Side-chain replacements in a minibinder for a LUD domain protein

The target, a LUD domain-containing protein from Bacillota, possibly one domain of it: MGVTEDICTFRLEANAASIYITSVNGIAESGEIVNIDGNCNRVASIFYGHEKVYFVIGENKIEKDYDSALYRARNIAAPLNAQRLGVKTPCAIKADKCYDCKSPERICRGLSVLWEKPMTGEFEIILIHENLGY

The starting binder, 68 residues long: SEEIREMFLDILEKIEEGKVIIDDPDPMNEEQQKEFIDELLELYEQGVLVVKFRRNKGSESIEDLRKL

In silico complex, binder last:
């Protein structure tokens, strides 16, 4: 397992960049931030390892509450991403909703929910009064 | 405001230093990072970008995200 541990160490050191900038798959007006990743590098980085995290968010990502933000992440963002990447899952065909599949081809591998800013580090929200992405 | 402009300039400086990662959702190289930040600054100058700081903890929320 030495090679595996070395790779993990290298990725942790790379994650120590001062600033991480990303989008969200859903954000509630109450502040919960929801992301769904395949590789999970983004969900890891927003939890830990950077001095500042900036979330760049178009208005289309804002939902009224946590349940709606989670619904958006699972049923809007993830299917569109599956379609963009061309994977063979039911949701990639029409990109219309999650079908709750158990396909080994699924790219929705990690779900993160941030209820609050982590106790260390700084979060800043950059809200754009336009639709950005999916 | 001058604080928001200084924020973008600081990010640009740190990109030159190799201290920034941007995933949206795919990772960006240095040139892409600079272009991305320049576009955000342009949107800010046009008045369509609002920066909301969430630096405090506890009960603070991103309420009124759809207000001005």
């Amino acid at each position: 397992m030495g090679v595996t541990e070395d790779i993990c160490t290298f990725r942790l050191e790379a994650n120590a960049a001062s600033i991480y900038i990303t989008s969200v798959n859903g954000i509630a007006e109450s502040g919960e931030i929801v992301n769904i990743d395949g590789n999970c590098n983004r969900v890891a980085s927003i939890f830990y390892g950077h001095e500042k995290v900036y979330f760049v968010i178009g208005e289309n990502k804002i939902e009224k509450d946590y349940d709606s933000a989670l619904y958006r992440a699972r049923n809007i963002a993830a299917p569109l991403n599956a379609q963009r990447l061309g994977v063979k899952t039911p949701c990639a065909i029409k990109a219309d909703k999650c079908y709750d599949c158990k396909s080994p081809e699924r790219i929705c591998r990690g779900l993160s929910v941030l209820w609050e800013k982590p106790m260390t580090g700084e979060f800043e929200i950059i809200l754009i009064h336009e639709n950005l992405g999916y | 405001s001058e604080e928001i402009r200084e924020m973008f300039l600081d990010i640009l400086e740190k990109i030159e230093e190799g201290k920034v990662i941007i995933d949206d959702p795919d990772p960006m190289n240095e040139e892409q990072q600079k272009e991305f930040i320049d576009e955000l600054l342009e949107l800010y100058e046009q008045g369509v970008l609002v920066v909301k700081f969430r630096r405090n903890k506890g009960s603070e929320s991103i309420e009124d995200l759809r207000k001005l």

The site has two exposed strand edges. The binder's first strand pairs with target I19 to I21, and its second with target I125 to L127. Its two helices cover a hydrophobic surface formed by target I21, Y54, V56 and I128, while its tail reaches target E29 and I62.

All structures and binding effects here are computed, and none has been measured. Each candidate is built on and compared with the reference, the best design so far.

1. What does F36M do in the binder's second helix? The candidate is predicted to bind more weakly than the starting design, which remains the reference. Both phenylalanine and methionine rest against target V56, so the contacts alone do not explain the loss. A rigid ring may fill this hydrophobic space better than a slim, flexible chain.

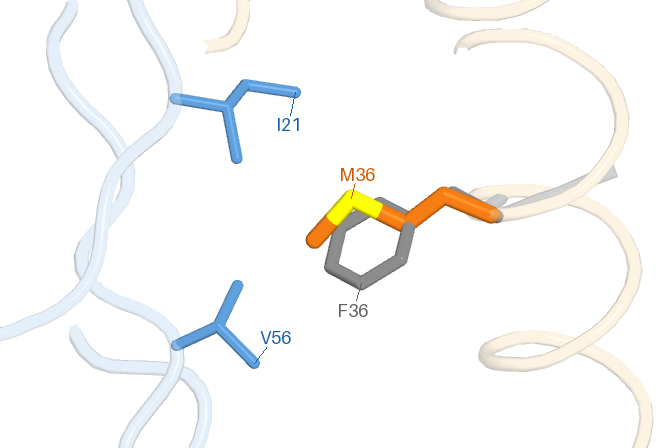
F36M beside target I21 and V56, with the old side chain in gray, the new one in orange and target residues in blue. Each close-up shows one of several predicted models, with close polar atoms joined by dashes; the text counts only contacts that most of the models share.

2. How does D10E/F36P/L43E fare? It underperforms badly in silico, and its placement on the target is uncertain. Binder D10 has no regular partner in the reference, but F36 and L43 cover target V56 and I128. Proline could break the second helix, and glutamate would put a charge against a nonpolar surface, though neither can be singled out.

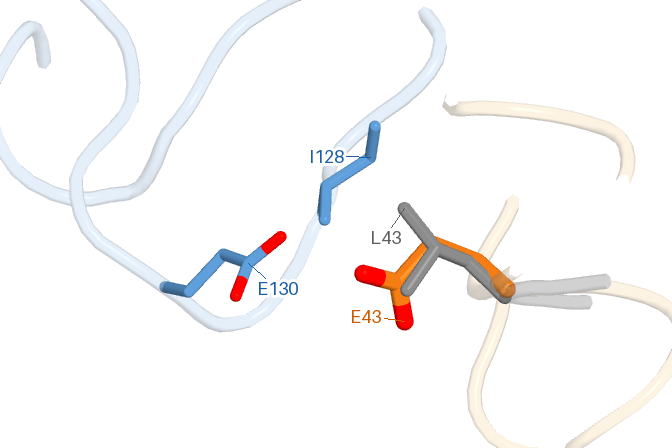
L43E with target I128 and E130.

3. What follows from F8R in the first helix? Predicted binding is much weaker, and no reliable complex emerges. Binder F8 only grazes target I126, which seems too little to explain the result. The ring may instead support the binder's own hydrophobic core, where a charged arginine would be hard to accommodate.

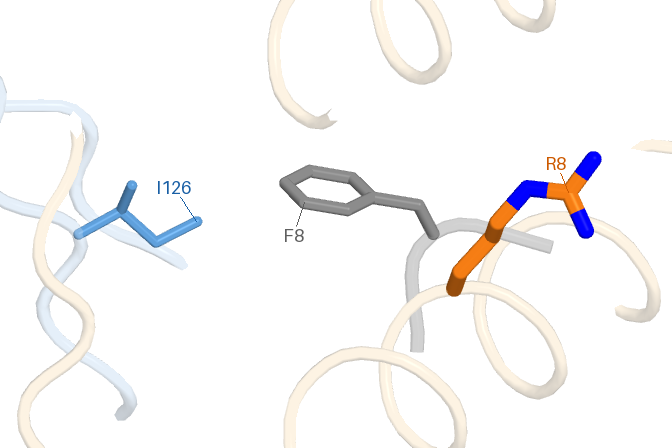
F8R with target I126.

4. Does I22L matter in the first strand? The candidate performs about level with the reference in silico and is not kept. Leucine lies against target I21 just as isoleucine does, suggesting that either hydrophobic shape serves. Some nearby contacts lapse without evident cost, including those of binder I11 with target I21 and binder I21 with target A17.

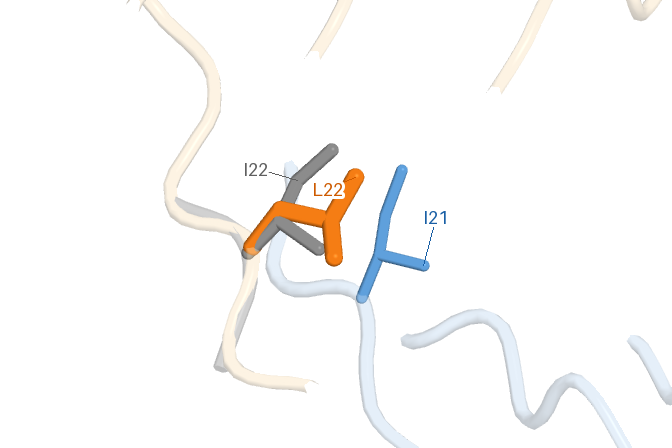
I22L next to target I21.

5. What about K19R, just before that strand? Predicted binding is essentially unchanged, and the reference stands. Lysine makes backbone hydrogen bonds with target S18 and I19, and arginine retains the link to I19. Because these bonds use the main chain, a similar long, positive side chain plausibly makes little difference.

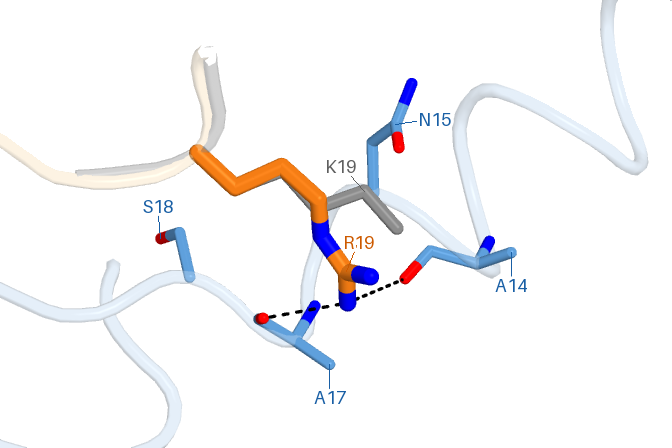
K19R near target A14, N15, A17 and S18.

6. How does the loop before the second strand respond to V48N? The candidate is predicted to bind about as tightly as the reference, so valine stays. Both residues form a backbone hydrogen bond with target H129. Since a polar amide can stand in for valine, hydrophobic burial is probably not this position's job.

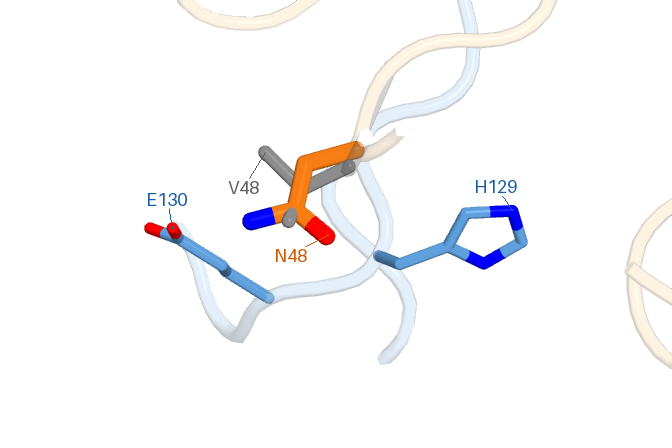
V48N alongside target H129 and E130.

7. What is the effect of K14A in the first helix? There is no appreciable change in silico, and the replacement is not adopted. Lysine leans on target I19, whereas the short alanine scarcely reaches it. That contact therefore seems to contribute little.

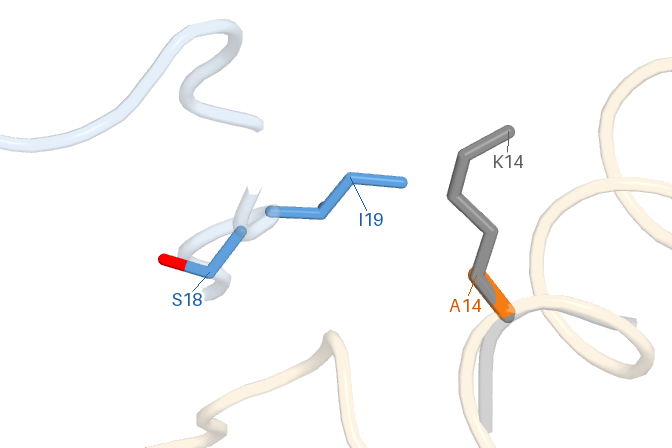
K14A with target S18 and I19.

8. Does G58T, in the loop after the second strand, alter binding? The prediction is roughly a tie, leaving the reference in place. Glycine has no lasting target contact, while threonine meets target I27, G31 and I125. However, binder I62 loses target I125 and binder E63 loses its backbone bond to target E29, so gains and losses may cancel.

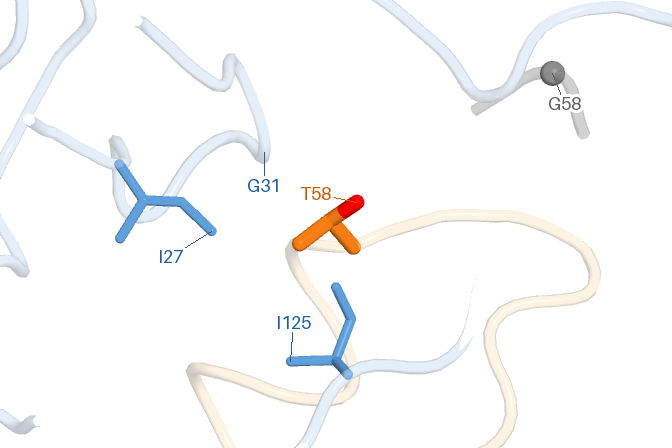
G58T among target I27, G31 and I125, with the old binder laid onto the new pose.

9. What happens with M7N/K19L/P25Y? It is predicted to bind far more weakly, with no dependable docking arrangement. In the reference, binder M7 sits against target Y54, K19 bonds to the backbone of target S18 and I19, and P25 brushes target R84. Asparagine may suit the aromatic surface poorly, and removing proline may loosen the loop, but these effects cannot be separated.

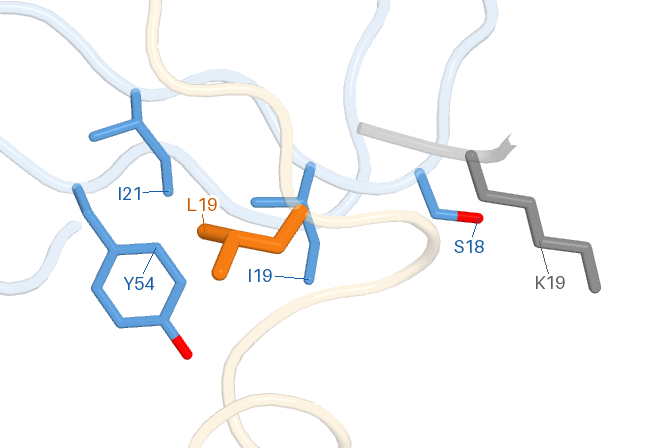
K19L near target S18, I19, I21 and Y54, with the variant laid onto the earlier design's pose.

10. How does I21K play out in the first strand? The candidate is predicted to bind more tightly and becomes the reference. Lysine preserves the backbone bonds to target I19 and I21 and still lies along target Y20, giving up contact with target A17. Further along, binder P25 gains a backbone hydrogen bond to target N41 and a contact with target R42. Lysine's hydrocarbon stem can cover a ring while its charged tip stays hydrated, and the benefit may come partly from better seating of the following loop.

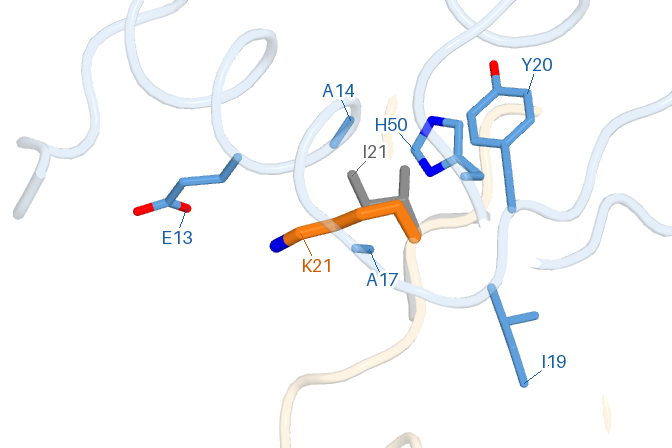
I21K with target A17, I19, Y20 and H50.

11. With K21 carried forward, what does D24P do? It underperforms the new reference by a wide margin in silico. Aspartate hydrogen-bonds to target S23, whereas proline only skims target I21, T22 and S23. Binder D23 also loses its backbone bond to target T22, and P25 lets go of target N41 and R42. Proline has no polar side chain and restricts the backbone, so it probably pulls this whole stretch out of position.

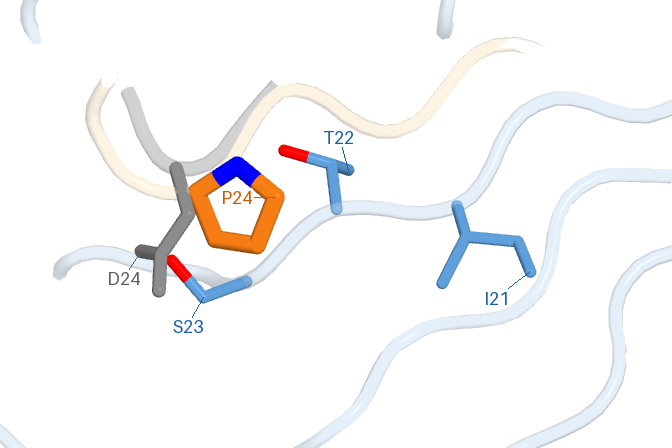
D24P beside target I21, T22 and S23.

12. Where does V20L/I22F/V48H lead? Binding is predicted to be much weaker, and the binder cannot be placed with confidence. In the reference, binder V20 and I22 both meet target I21, and V20 also meets target I19. Enlarging both may crowd the paired strands. Position 48 tolerates asparagine, but a contribution from histidine cannot be excluded.

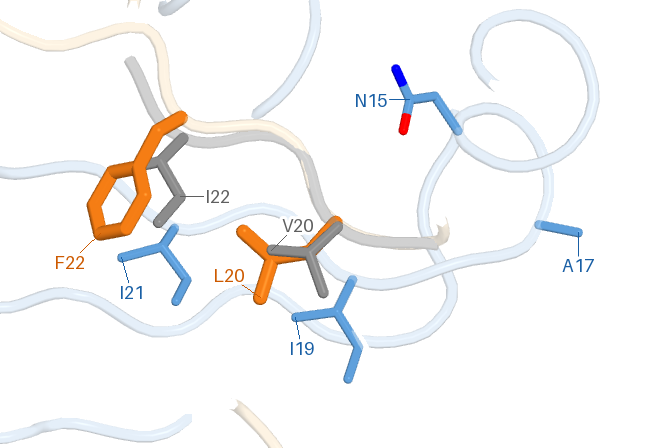
V20L/I22F with target N15, A17, I19 and I21.

13. What comes of R55Y, just past the second strand? It outperforms the reference in silico and is carried forward with I21K. By this stage, arginine makes only glancing contact with target K117. Tyrosine settles among target G31, I33, F55, L114, E116, K117, F123 and I125, hydrogen-bonds to the backbone of G31 and L114, and pairs its own backbone with that of F123. The pocket appears to suit a large ring with a polar tip, which can cover nonpolar walls and satisfy main-chain groups together. Elsewhere, binder D23 gains a backbone bond to target S23.

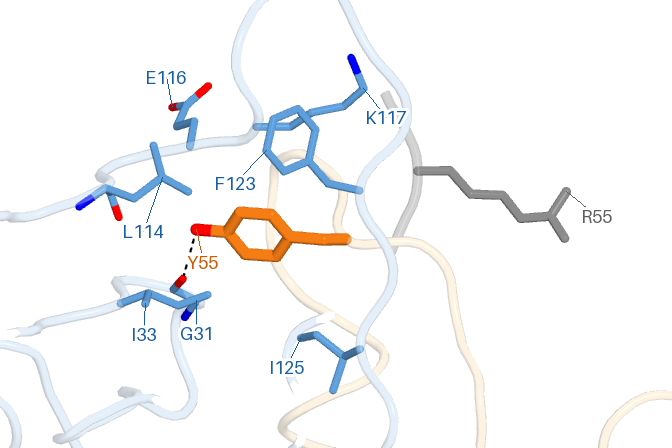
R55Y among target G31, I33, L114, E116, K117, F123 and I125, with the old binder laid onto the new pose.

14. How does V48I/F53G/Y55L compare? It is predicted to bind more weakly and is set aside. Binder L55 still touches target I33 and I125 but lacks tyrosine's hydrogen bonds and broad reach. G53 gives up the backbone pairing and side-chain contact that F53 has with target I125, while I48 adds contact with target H129. The losses at 53 and 55 probably outweigh the gains, though their shares are unknown.

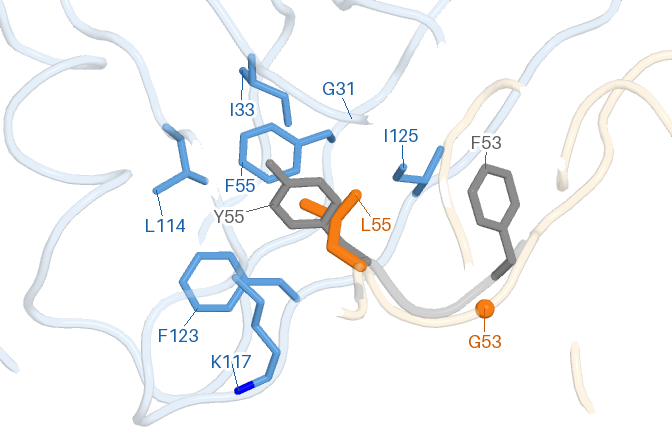
F53G/Y55L with target G31, I33, L114, F123 and I125.

15. And P25D/Y55V/R66V? This candidate underperforms heavily in silico. Binder V55 keeps target K117 and F123 but no longer reaches target G31 or L114. D25 lacks proline's contacts with target N41 and R42, and neighbouring D24 loses its bond to target S23. V66 stays against target E29 and I62 but cannot form arginine's salt bridge to E29. Any of these losses could contribute.

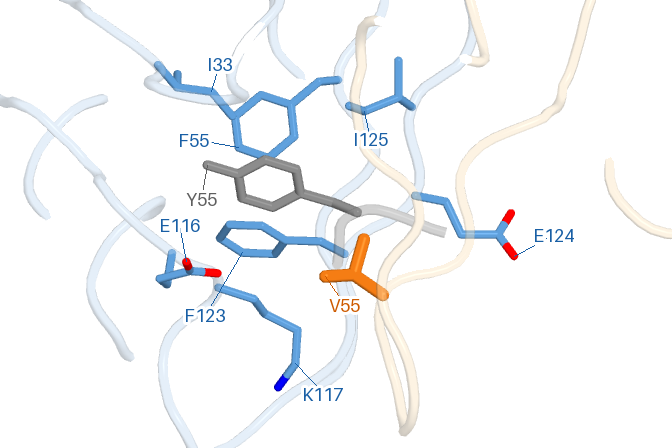
Y55V with target I33, K117, F123 and I125.

16. What does M7H change in the first helix? Weaker binding is predicted, so methionine stays. It lies across target Y54 and I126, whereas histidine trades that packing for a hydrogen bond to Y54. Other contacts shift too, with binder V20 leaving target I21. Flexible nonpolar coverage seems more valuable here than an added polar bond.

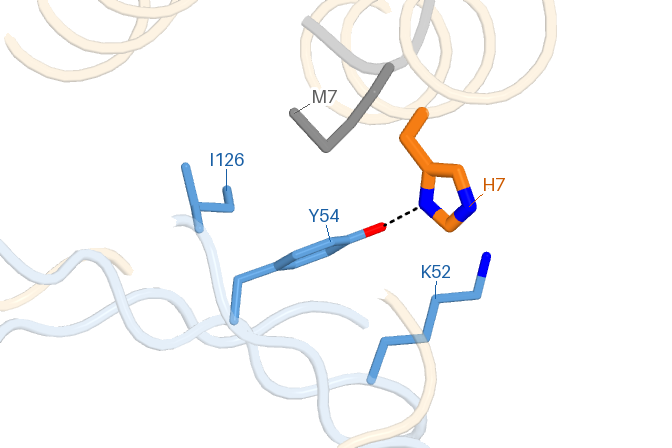
M7H near target K52, Y54 and I126.

17. What results from D23E/L49K/E63K? The candidate is predicted to bind more tightly and takes over as the reference. Binder E23 retains the hydrogen bonds to target Y20, I21, T22 and N41 and now lies against N41, while giving up target R42 and S23. K49 holds target H129 as leucine does, K63 has less contact with target E29 than glutamate has, and binder L65 gains target I62. The longer reach at 23 may help, as may removing a negative charge beside target E29, but no replacement is tested alone.

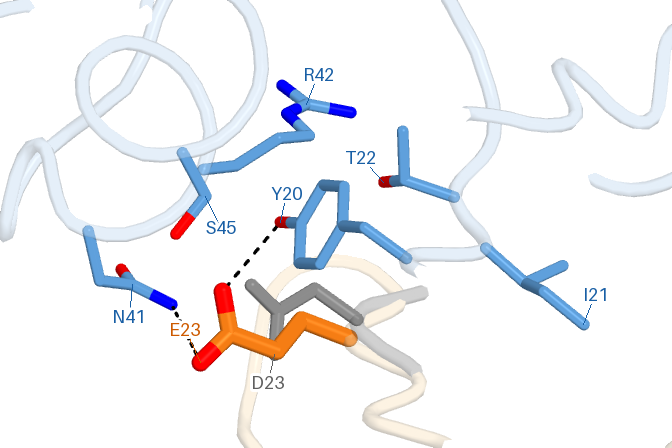
D23E with target Y20, I21, T22, N41, R42 and S45.

18. How does I4V/I62V/L65K perform? It comes out about even with the reference in silico and is not retained. Neither residue at binder position 4 engages the target steadily, and V62 preserves the contact with target E29. K65 gives up leucine's packing against target I27 and I62 while a hydrogen bond involving the backbone links it to target H129, suggesting that the tail has comparable alternative arrangements.

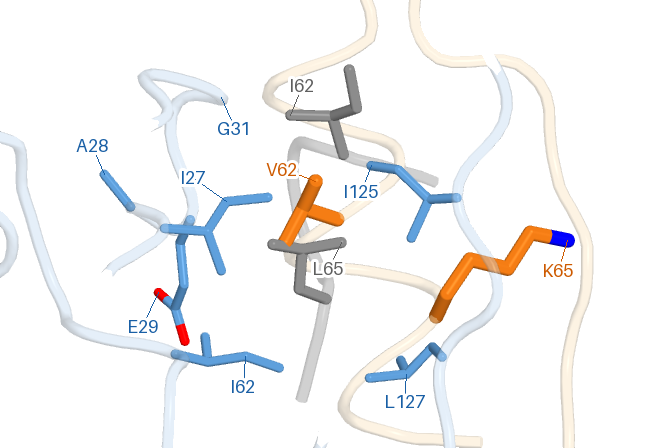
I62V/L65K near target I27, E29, I62 and L127.

The best design overall is candidate 17, which carries I21K/D23E/L49K/R55Y/E63K and is predicted to bind far more tightly than the start, in a confidently modelled complex.

Its sequence: SEEIREMFLDILEKIEEGKVKIEDPDPMNEEQQKEFIDELLELYEQGVKVVKFRYNKGSESIKDLRKL

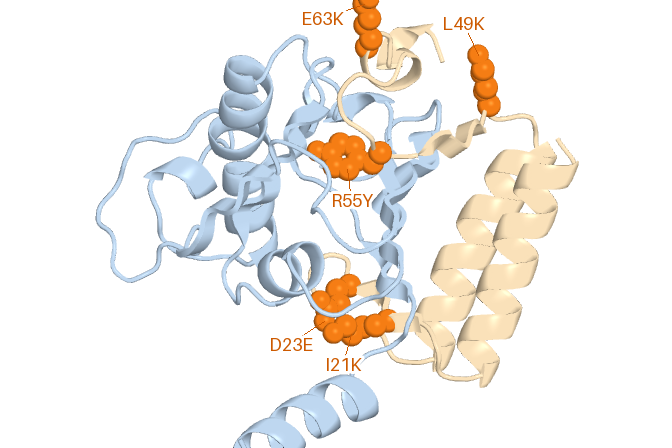
The whole final complex, with the target in pale blue, the binder in pale orange and side chains that differ from the start as orange spheres.

The predictions favor a binder that pairs with both strand edges, using positions 19 to 23 along target S18 to T22 and positions 49 to 55 along target F123 to H129. Between these edges they favor hydrophobic side chains: binder M7 against target Y54 and I126, F36 against target V56, and moderately sized aliphatic residues at 20 and 22 against target I21. Binder F8 probably supports this surface from within.

The clearest individual gains are tyrosine at binder 55, filling the pocket around target I33, L114 and F123, and lysine at 21, beside target Y20. The predictions also favor keeping binder D24 within hydrogen-bonding reach of target S23, while E23, K49 and K63 are supported only as a set. Binder positions 14, 19, 48 and 58 each tolerate the single replacement tried. The changes to avoid, on these predictions, are arginine at 8, proline at 24, histidine at 7 and methionine at 36, and, less certainly because they come in combinations, smaller aliphatic residues at 55, extra bulk at 20 and 22, and proline at 36 or a charge at 43.